# Changing a nanobody against a HEAT repeat protein

A lone tryptophan sits on a helix in the target site, among aliphatic side chains, with arginines to one side and an acidic loop to the other. The target is a HEAT repeat domain-containing protein from Actinomycetes, possibly just one domain of it, and the binder is a nanobody. All structures and binding effects here are inferred by computation, not observed in experiments.

Target sequence: MAVNEELDNLSSKELHDRAVRLAARRGDVKYLWQLLTRIPAAEAAAGNLGESEADIKYVLPLLDDYIHAGDGAVAEQLRPFYLDYLLQHSE

Starting nanobody: EVQLVESGGGLVQPGGSLRLSCVGSGRTSLIFLVGWYRQAPGQEPEFLARILLTTFTDYADSVKGRFTISRDLAKSTVYLQMDYLKPEDTAVYYCNAHLFRTFDEAWGQGTQVTVSS

A model of the two together, with the target as the first chain:
Amino acid sequence: MAVNEELDNLSSKELHDRAVRLAARRGDVKYLWQLLTRIPAAEAAAGNLGESEADIKYVLPLLDDYIHAGDGAVAEQLRPFYLDYLLQHSE
Amino acid sequence: EVQLVESGGGLVQPGGSLRLSCVGSGRTSLIFLVGWYRQAPGQEPEFLARILLTTFTDYADSVKGRFTISRDLAKSTVYLQMDYLKPEDTAVYYCNAHLFRTFDEAWGQGTQVTVSS
């Protein structure tokens, strides 16, 4: 419909910013976790996240960087994840 | 394995300010999402603000511009700075946190904020 067409025309960064803000507003921890685990830096460290608290502190700056930037190749690859989420929870 | 304790509530005049603290103990480095809520007697709980990781914030329209959430990892603390307080802000304020991977949720006990007219 018109909403799908409007969203699909947005840049990957704009889709990212909207999806993350919507998920944060809703407290959607599963979606936020799914997004975080798909970035390459977090993927490399995700195998270590369940091992110790020390490993987690090395990943946090990378996750913060991704959440703030929301652009580049990672965001382009994640467009379907952003679109699906926004369509599911937008009216 | 995370415990949260709110503090900083109290009695304040309209137009005043308060800074609430949510101090974590235990495996606080696992916390990735922290929120502040409030509940007045006879009312439904109301979302106020949320911080993702350490810097990404979101606010309810009712408090945007007046309330500021922030996180200090070294102190294992999340703050809610409340400015320009109104009698309508009178409530018990709660923080909650979600942990990495498990999505376990922790809640504090609440701290009372009273804005006297």
């Amino acid at each position: 419909m018109a909403v799908n067409e409007e969203l699909d025309n947005l840049s990957s960064k704009e889709l990212h910013d909207r999806a993350v803000r919507l998920a944060a507003r809703r407290g959607d921890v599963k979606y936020l976790w799914q997004l975080l685990t798909r970035i390459p830096a977090a993927e490399a460290a995700a195998g270590n996240l369940g091992e110790s608290e020390a490993d987690i502190k090395y990943v946090l700056p990378l996750l913060d960087d991704y959440i703030h930037a929301g652009d580049g190749a990672v965001a382009e690859q994640l467009r379907p994840f952003y679109l699906d989420y926004l369509l599911q929870h937008s009216e | 394995e995370v415990q949260l304790v709110e503090s900083g509530g109290g009695l304040v005049q309209p137009g005043g300010s308060l800074r609430l603290s949510c101090v974590g103990s235990g495996r606080t480095s696992l916390i990735f999402l922290v929120g502040w809520y409030r509940q007045a007697p006879g009312q439904e709980p109301e979302f106020l603000a949320r911080i993702l990781l350490t810097t990404f914030t979101d606010y309810a329209d009712s408090v945007k511009g007046r309330f500021t959430i922030s996180r200090d990892l070294a102190k294992s603390t999340v703050y809610l700075q409340m400015d320009y307080l109104k009698p309508e802000d009178t409530a018990v304020y709660y923080c909650n946190a979600h942990l990495f991977r498990t999505f376990d949720e922790a809640w504090g006990q609440g701290t009372q904020v009273t804005v006297s007219s």

Numbering runs sequentially along each chain, not by an antibody scheme. Each mutant is made from the parent, the best design so far, and compared with it. Changed residues always belong to the binder, and the residues they contact belong to the target.

## 1. T55L+Y59G

In CDR2, Thr55 hydrogen bonds to target His68 and rests against it, while Tyr59 bonds through its backbone to Arg25. Applied to this binder, T55L+Y59G is predicted to be neutral, and the parent stays. Leu55 trades the histidine bond for a backbone bond to Asp64 and packs against both residues. Gly59 keeps the bond to Arg25, which needs no side chain.

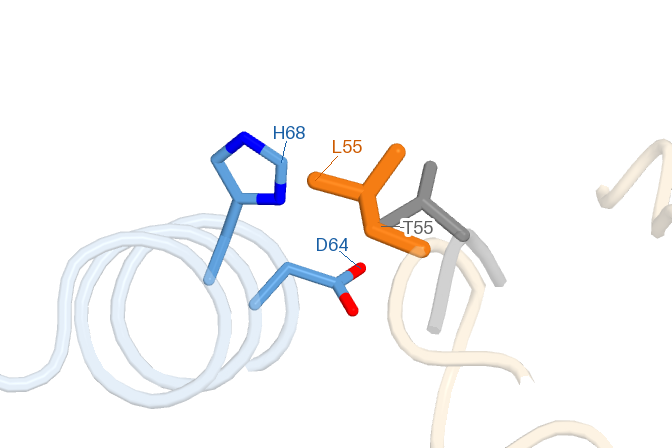
T55L beside target Asp64 and His68, with the old side chain gray, the new one orange and target residues blue. Each close-up shows one of several predicted models, with close polar atoms joined by dashes; the description keeps to bonds found in a majority of the models.

## 2. T54I

Thr54 in CDR2 hydrogen bonds to target Asp64 through both side chain and backbone. According to the structural model, T54I increases binding, and the mutant becomes the parent. Ile54 keeps the backbone bond and lies against Leu60, Pro61 and Asp64, while binder Phe56 gains contact with His68. Covering the nonpolar leucine and proline probably repays the loss of the hydroxyl bond.

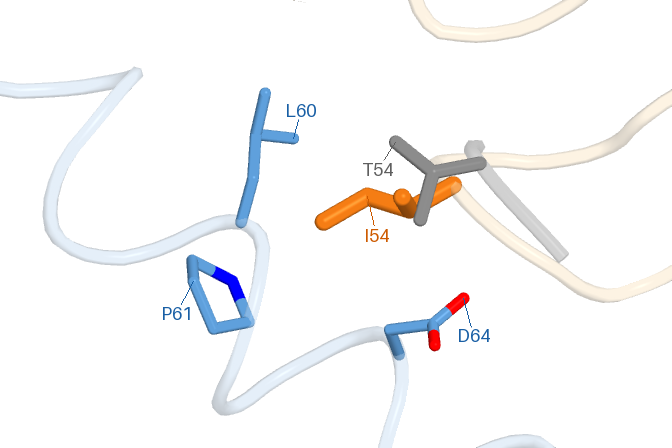
T54I with target Leu60, Pro61 and Asp64.

## 3. T102S

Thr102 in CDR3 has no lasting contact with the target. Predicted engagement by the T102S mutant is essentially unchanged, so the parent is kept. Serine makes no steady contact either, and the missing methyl group apparently has no role at the interface.

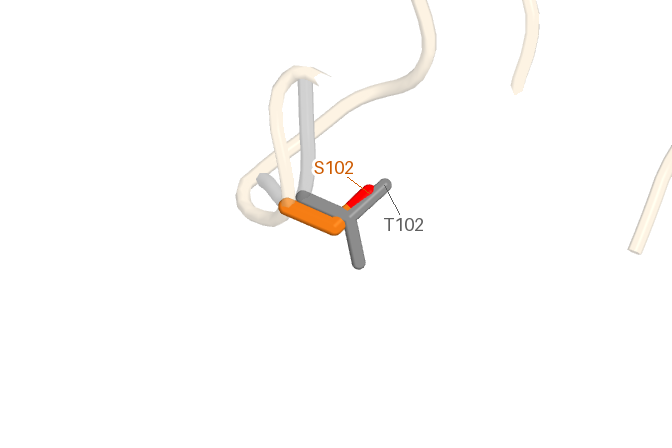
T102S, with no target residue near enough to draw.

## 4. L30R+F56D

Leu30 in CDR1 rests on target Ile56, and Phe56 in CDR2 covers Val20, Arg21, Ile67 and His68. Set against the parent, L30R+F56D is predicted to be a far weaker binder and is dropped. Both new side chains only graze the target, and binder Leu52 loses Ile67. A short carboxylate is a poor substitute for a ring on this partly nonpolar patch, especially near acidic Asp64, though the two changes are not separated here.

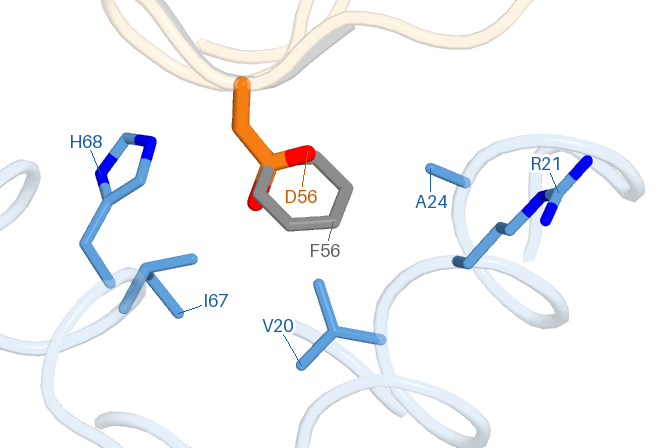
F56D with target Val20, Arg21, Ile67 and His68.

## 5. R27H+F56N

Arg27 in CDR1 only brushes target Glu53, whereas Phe56 spans the patch from Val20 to His68. What R27H+F56N produces in the model is weaker binding, and the parent stands. His27 finds no steady partner, Asn56 skims the patch, and binder Leu52 again loses Ile67. Asparagine is uncharged, so lost nonpolar bulk is a plausible cause shared with the previous mutant.

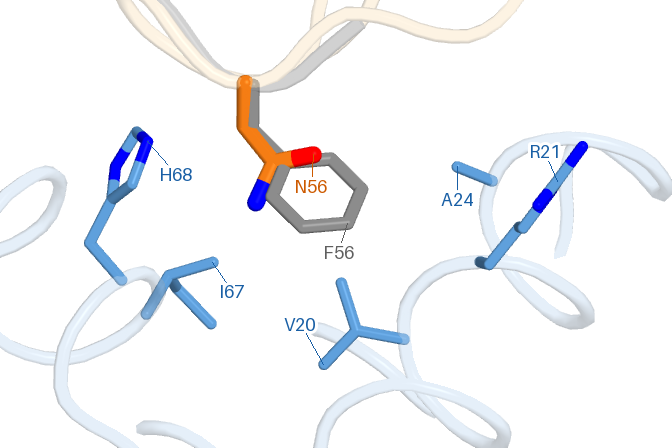
F56N with target Val20, Arg21, Ile67 and His68.

## 6. L52E+Y59W

The binder is changed at two CDR2 positions: Leu52, which sits against target Leu32 and Ile67, and Tyr59, whose backbone bonds to Arg25. What follows for predicted binding is severe impairment, and the mutant is discarded. No reliable bound arrangement emerges, so new contacts cannot be read. Burying glutamate between aliphatic side chains is the likely problem, although the bulky tryptophan may contribute.

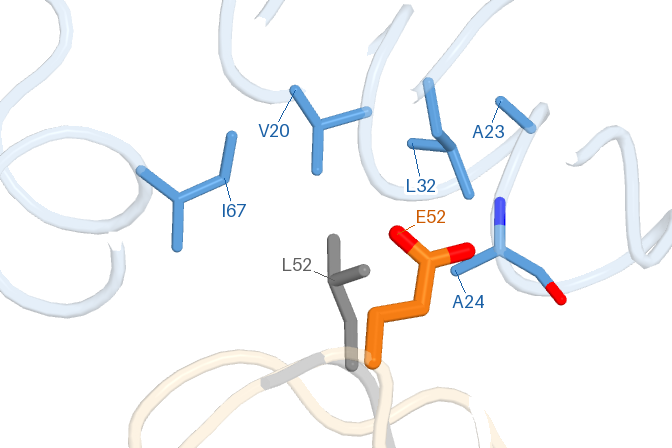
L52E laid onto the parent's pose, with target Ala24, Leu32 and Ile67.

## 7. S29H+F56V

Ser29 in CDR1 hydrogen bonds to the backbone of target Glu53, and Phe56 packs against Val20, Arg21, Ile67 and His68. S29H+F56V is predicted to be detrimental to binding and is not carried forward. His29 leans on target Ile56 in place of the serine's bond. Val56 holds Ile67 and His68 but falls short of Val20 and Arg21, and binder Leu52 once more loses Ile67. All three replacements suggest that position 56 needs size as well as hydrophobicity, though each comes with a second change.

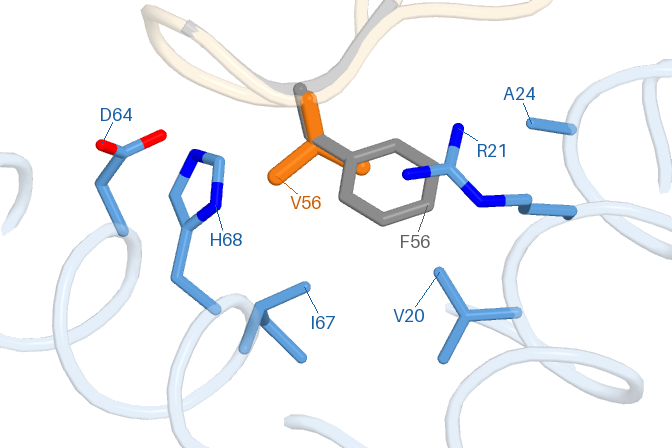
F56V with target Val20, Arg21, Ile67 and His68.

## 8. F100S

Phe100 in CDR3 lies across target Trp33, Ile56, Leu60 and Leu63. In the structural model, F100S leaves binding about the same, and the parent remains. Ser100 touches only Trp33. Binder Phe32 now reaches that tryptophan too and may partly compensate, but the contacts do not fully explain why losing the ring costs so little.

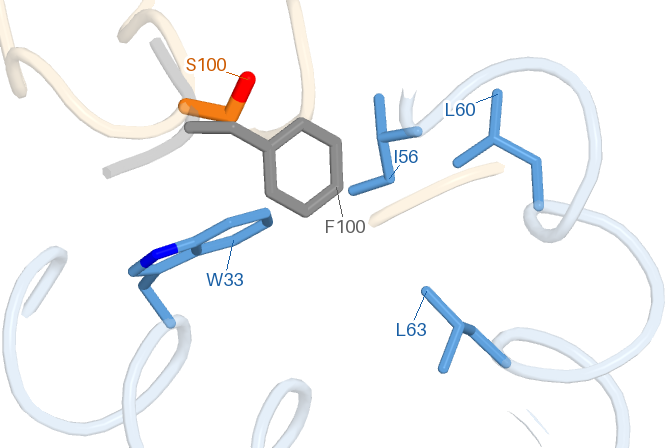
F100S with target Trp33, Ile56, Leu60 and Leu63.

## 9. L30R+F103L

Leu30 in CDR1 touches target Ile56, and Phe103 in CDR3 rests on Val29, Lys30 and Trp33. Predicted engagement by L30R+F103L intensifies, making it the new parent. Arg30 keeps Ile56 and hydrogen bonds to the backbone of Gly50. Leu103 retains Val29 and Trp33, and binder Phe32 gains Trp33. The added bond or a better fit around the tryptophan could be responsible, and neither change is isolated. The result does point to F56D as the main liability in mutant 4.

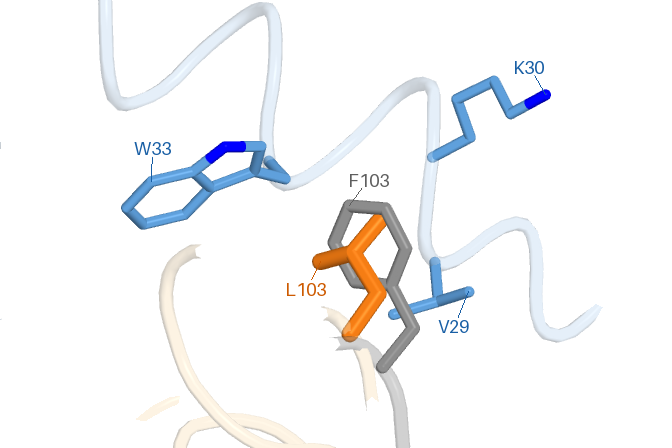
F103L with target Val29, Lys30 and Trp33.

## 10. R50K+R101K

Arg50 in CDR2 hydrogen bonds to the backbone of target Ala24 and Arg25 and lies against Gly27, while Arg101 in CDR3 rests on Trp33. Compared with the parent, R50K+R101K is a weaker binder in the model and is set aside. Lys101 still touches Trp33, but Lys50 keeps only the Ala24 bond, and neighbouring contacts shuffle. With charge preserved, the loss may reflect how arginine's broad guanidinium group bridges backbone carbonyls better than a lysine amine.

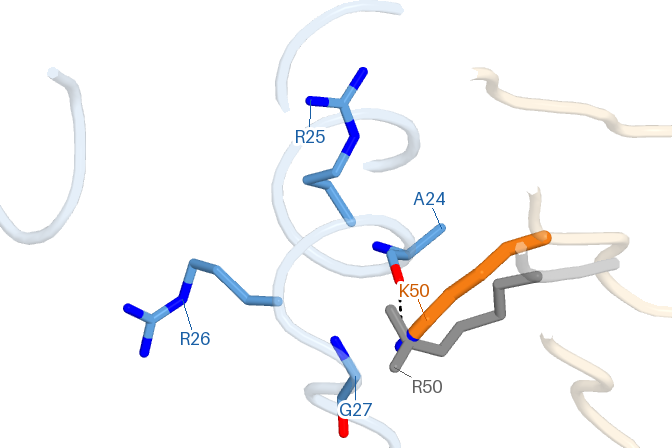
R50K with target Ala24, Arg25, Arg26 and Gly27.

## 11. R30I+L33I

In CDR1, Arg30 bonds to the backbone of target Gly50 and touches Ile56, and Leu33 sits against Val29 and Leu32. R30I+L33I produces essentially unaltered predicted binding, so the parent is retained. Ile30 keeps target Ile56 without the bond, and Ile33 keeps only Val29. Small gains and losses elsewhere may cancel, and the Gly50 bond appears dispensable.

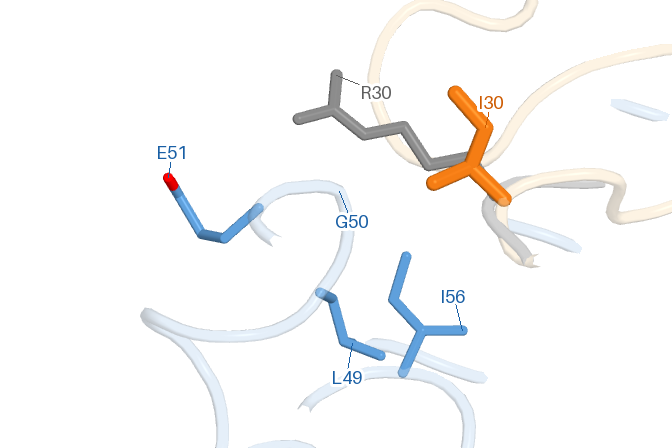
R30I with target Leu49, Gly50, Glu51 and Ile56.

## 12. L53D+R101L

This mutant changes Leu53 in CDR2, nestled among target Leu36, Leu63, Asp64 and Ile67, and Arg101 in CDR3, which lies on Trp33. The predicted consequence is a large impairment, and the parent stays. The model cannot place the mutant with confidence. Aspartate would bring negative charge into a hydrophobic hollow beside Asp64, making it the likelier culprit, though R101L is not tested alone.

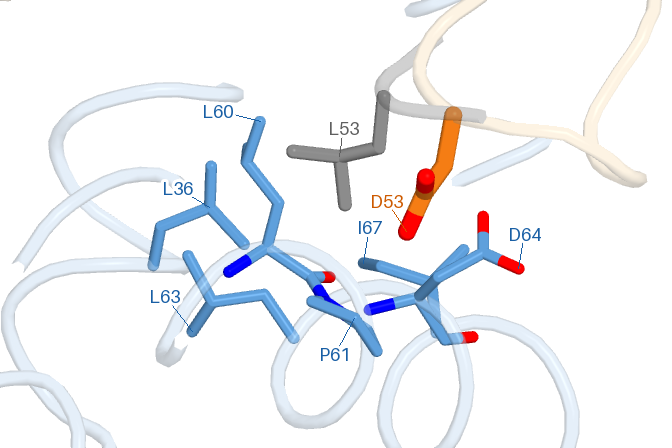
L53D laid onto the parent's pose, with target Leu36, Leu63, Asp64 and Ile67.

## 13. D58V+F100S

Asp58 in CDR2 forms salt bridges with target Arg21 and Arg25, and Phe100 in CDR3 contacts Trp33, Leu49, Ile56, Leu60 and Leu63. Applied to this parent, D58V+F100S is predicted to be beneficial, and both changes are carried forward. Val58 packs against Arg21, Ala24 and Arg25, while Ser100 keeps Trp33 and Ile56. Binder Leu53 gains Leu60 and binder Ser29 bonds to Asp55, but binder Arg30 loses its contacts.

F100S alone is neutral on an earlier parent, which hints at D58V without proving it. Exposed salt bridges often yield little because water competes for the charges, so covering the alanine and the arginines' aliphatic stems may be worth more.

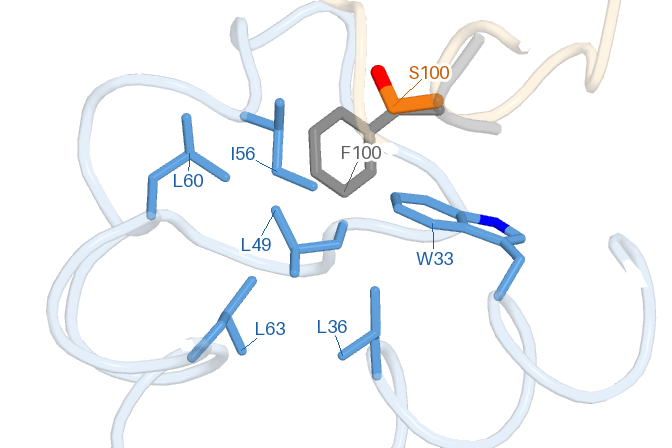
F100S with target Trp33, Leu49, Ile56, Leu60 and Leu63.

## 14. R50N+L53Q

In CDR2, Arg50 bonds to the backbone of target Ala24 and touches Gly27, and Leu53 fills the hollow formed by Leu36, Leu60, Leu63, Asp64 and Ile67. According to the model, R50N+L53Q sharply decreases binding, and it is dropped. Asn50 keeps the Ala24 bond but leaves Gly27, and Gln53 loses Leu60 and Leu63. A polar amide among leucines is probably costly, and shortening position 50 may add to the loss.

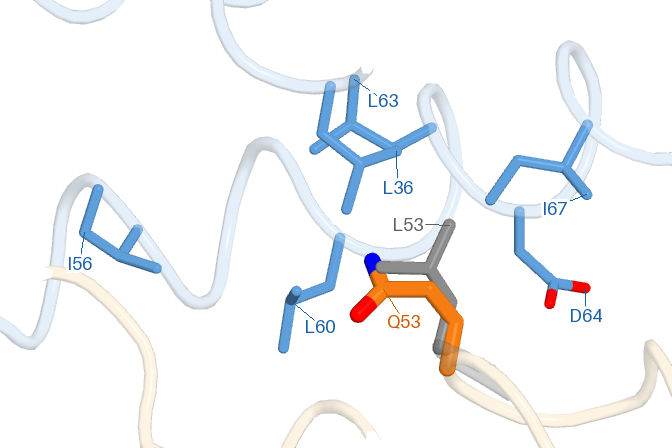
L53Q with target Leu36, Leu60, Leu63, Asp64 and Ile67.

## 15. F32I+S100R

Phe32 in CDR1 lies against target Val29, Trp33 and Leu36, and Ser100 in CDR3 touches Trp33 and Ile56. Predicted engagement by F32I+S100R falls steeply, leaving the parent in place. No dependable complex is obtained. Removing the ring beside Trp33 could undo the packing there, as could inserting a long, charged arginine, and the two effects cannot be told apart.

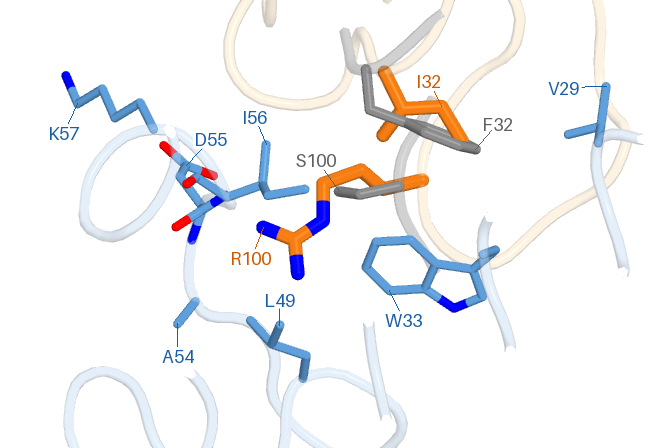
F32I+S100R laid onto the parent's pose, with target Val29, Trp33 and Ile56.

## 16. R101G

In this parent, Arg101 of CDR3 lies against target Ser52, bonds to its backbone and forms a salt bridge with Glu53. The R101G mutant is predicted to be a roughly equivalent binder, and the parent is kept. Gly101 merely brushes Trp33 and Glu51, but binder Ser29, Arg30 and Ser100 pick up contacts along the target's Glu53 to Ile56 stretch. The arginine's interactions seem replaceable, which strengthens the case against the changes at positions 50 and 53 in mutants 10 and 12.

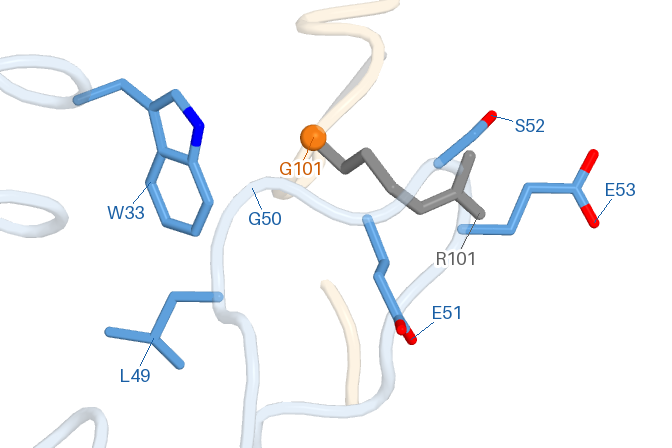
R101G with target Trp33, Glu51, Ser52 and Glu53.

## 17. T102S

Thr102 in CDR3 still has no steady target partner in the present parent. What T102S produces is again no appreciable change in predicted binding, and it is not adopted. Ser102 also stays clear of the target, consistent with a position outside the interface.

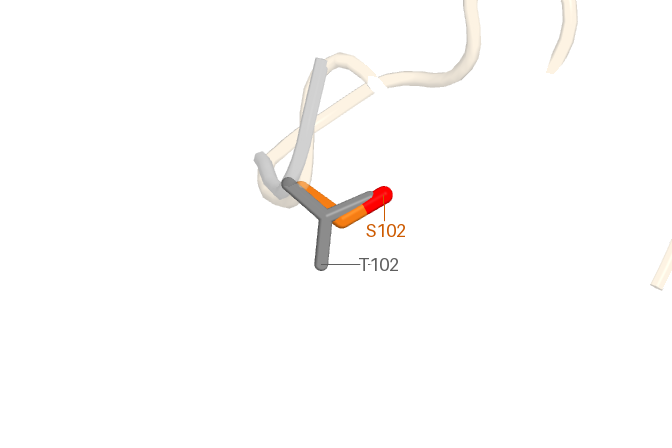
T102S, with no target residue within drawing distance.

## 18. L53N

The binder is changed only at Leu53 in CDR2, which contacts target Leu36, Leu60, Leu63, Asp64 and Ile67. What follows is a severe predicted impairment, and the parent stands. The model finds no trustworthy way to seat the mutant. Asparagine is close to leucine in size and carries no charge, so polarity is the likely cause, in keeping with the aspartate and glutamine mutants.

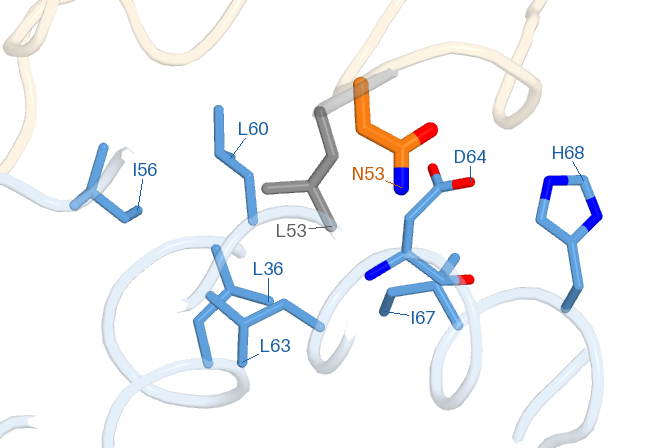
L53N laid onto the parent's pose, with target Leu36, Leu60, Leu63, Asp64 and Ile67.

## The resulting design

The best design is mutant 13, which carries L30R+T54I+D58V+F100S+F103L relative to the start. It is predicted to bind far better than the starting nanobody, and its interface is modelled with confidence.

Final nanobody: EVQLVESGGGLVQPGGSLRLSCVGSGRTSRIFLVGWYRQAPGQEPEFLARILLITFTVYADSVKGRFTISRDLAKSTVYLQMDYLKPEDTAVYYCNAHLSRTLDEAWGQGTQVTVSS

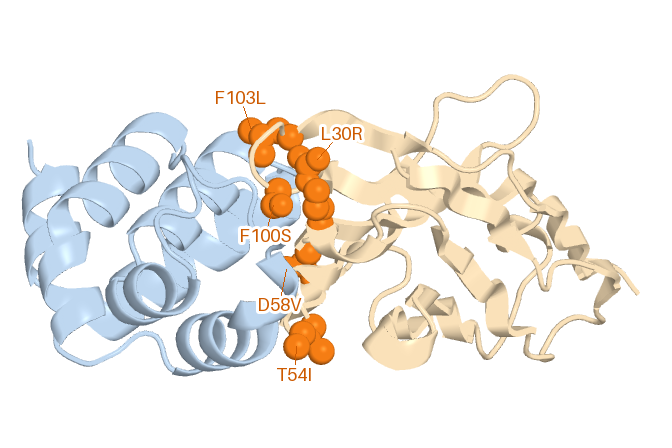
The final complex, with the target pale blue, the binder pale orange and side chains that differ from the start as orange spheres.

## What this target wants from a binder

The predictions favor a hydrophobic CDR2 laid against the target's helices. The clearest requirement is binder Leu53 in the hollow lined by target Leu36, Leu60, Leu63 and Ile67, and the clearest gain is binder Ile54 over target Leu60 and Pro61. Paired changes also support leucine at binder position 52, a large aromatic ring at 56, valine at 58 against the stems of target Arg21 and Arg25, and arginine at 50 to meet the backbone around target Ala24.

Around target Val29 and Trp33, the favored arrangement has binder Phe32 and Leu103, with a small serine sufficient at position 100. Binder positions 30, 55, 101 and 102 appear tolerant of the changes tried, and position 59 seems to work through its backbone.

The predictions argue against polar or acidic side chains at binder positions 52, 53 and 56, against shrinking 56 or replacing Arg50, and against combining F32I with S100R. Salt bridges at binder positions 58 and 101 can be given up without a predicted penalty in these designs, so nonpolar fit deserves priority over charge pairing.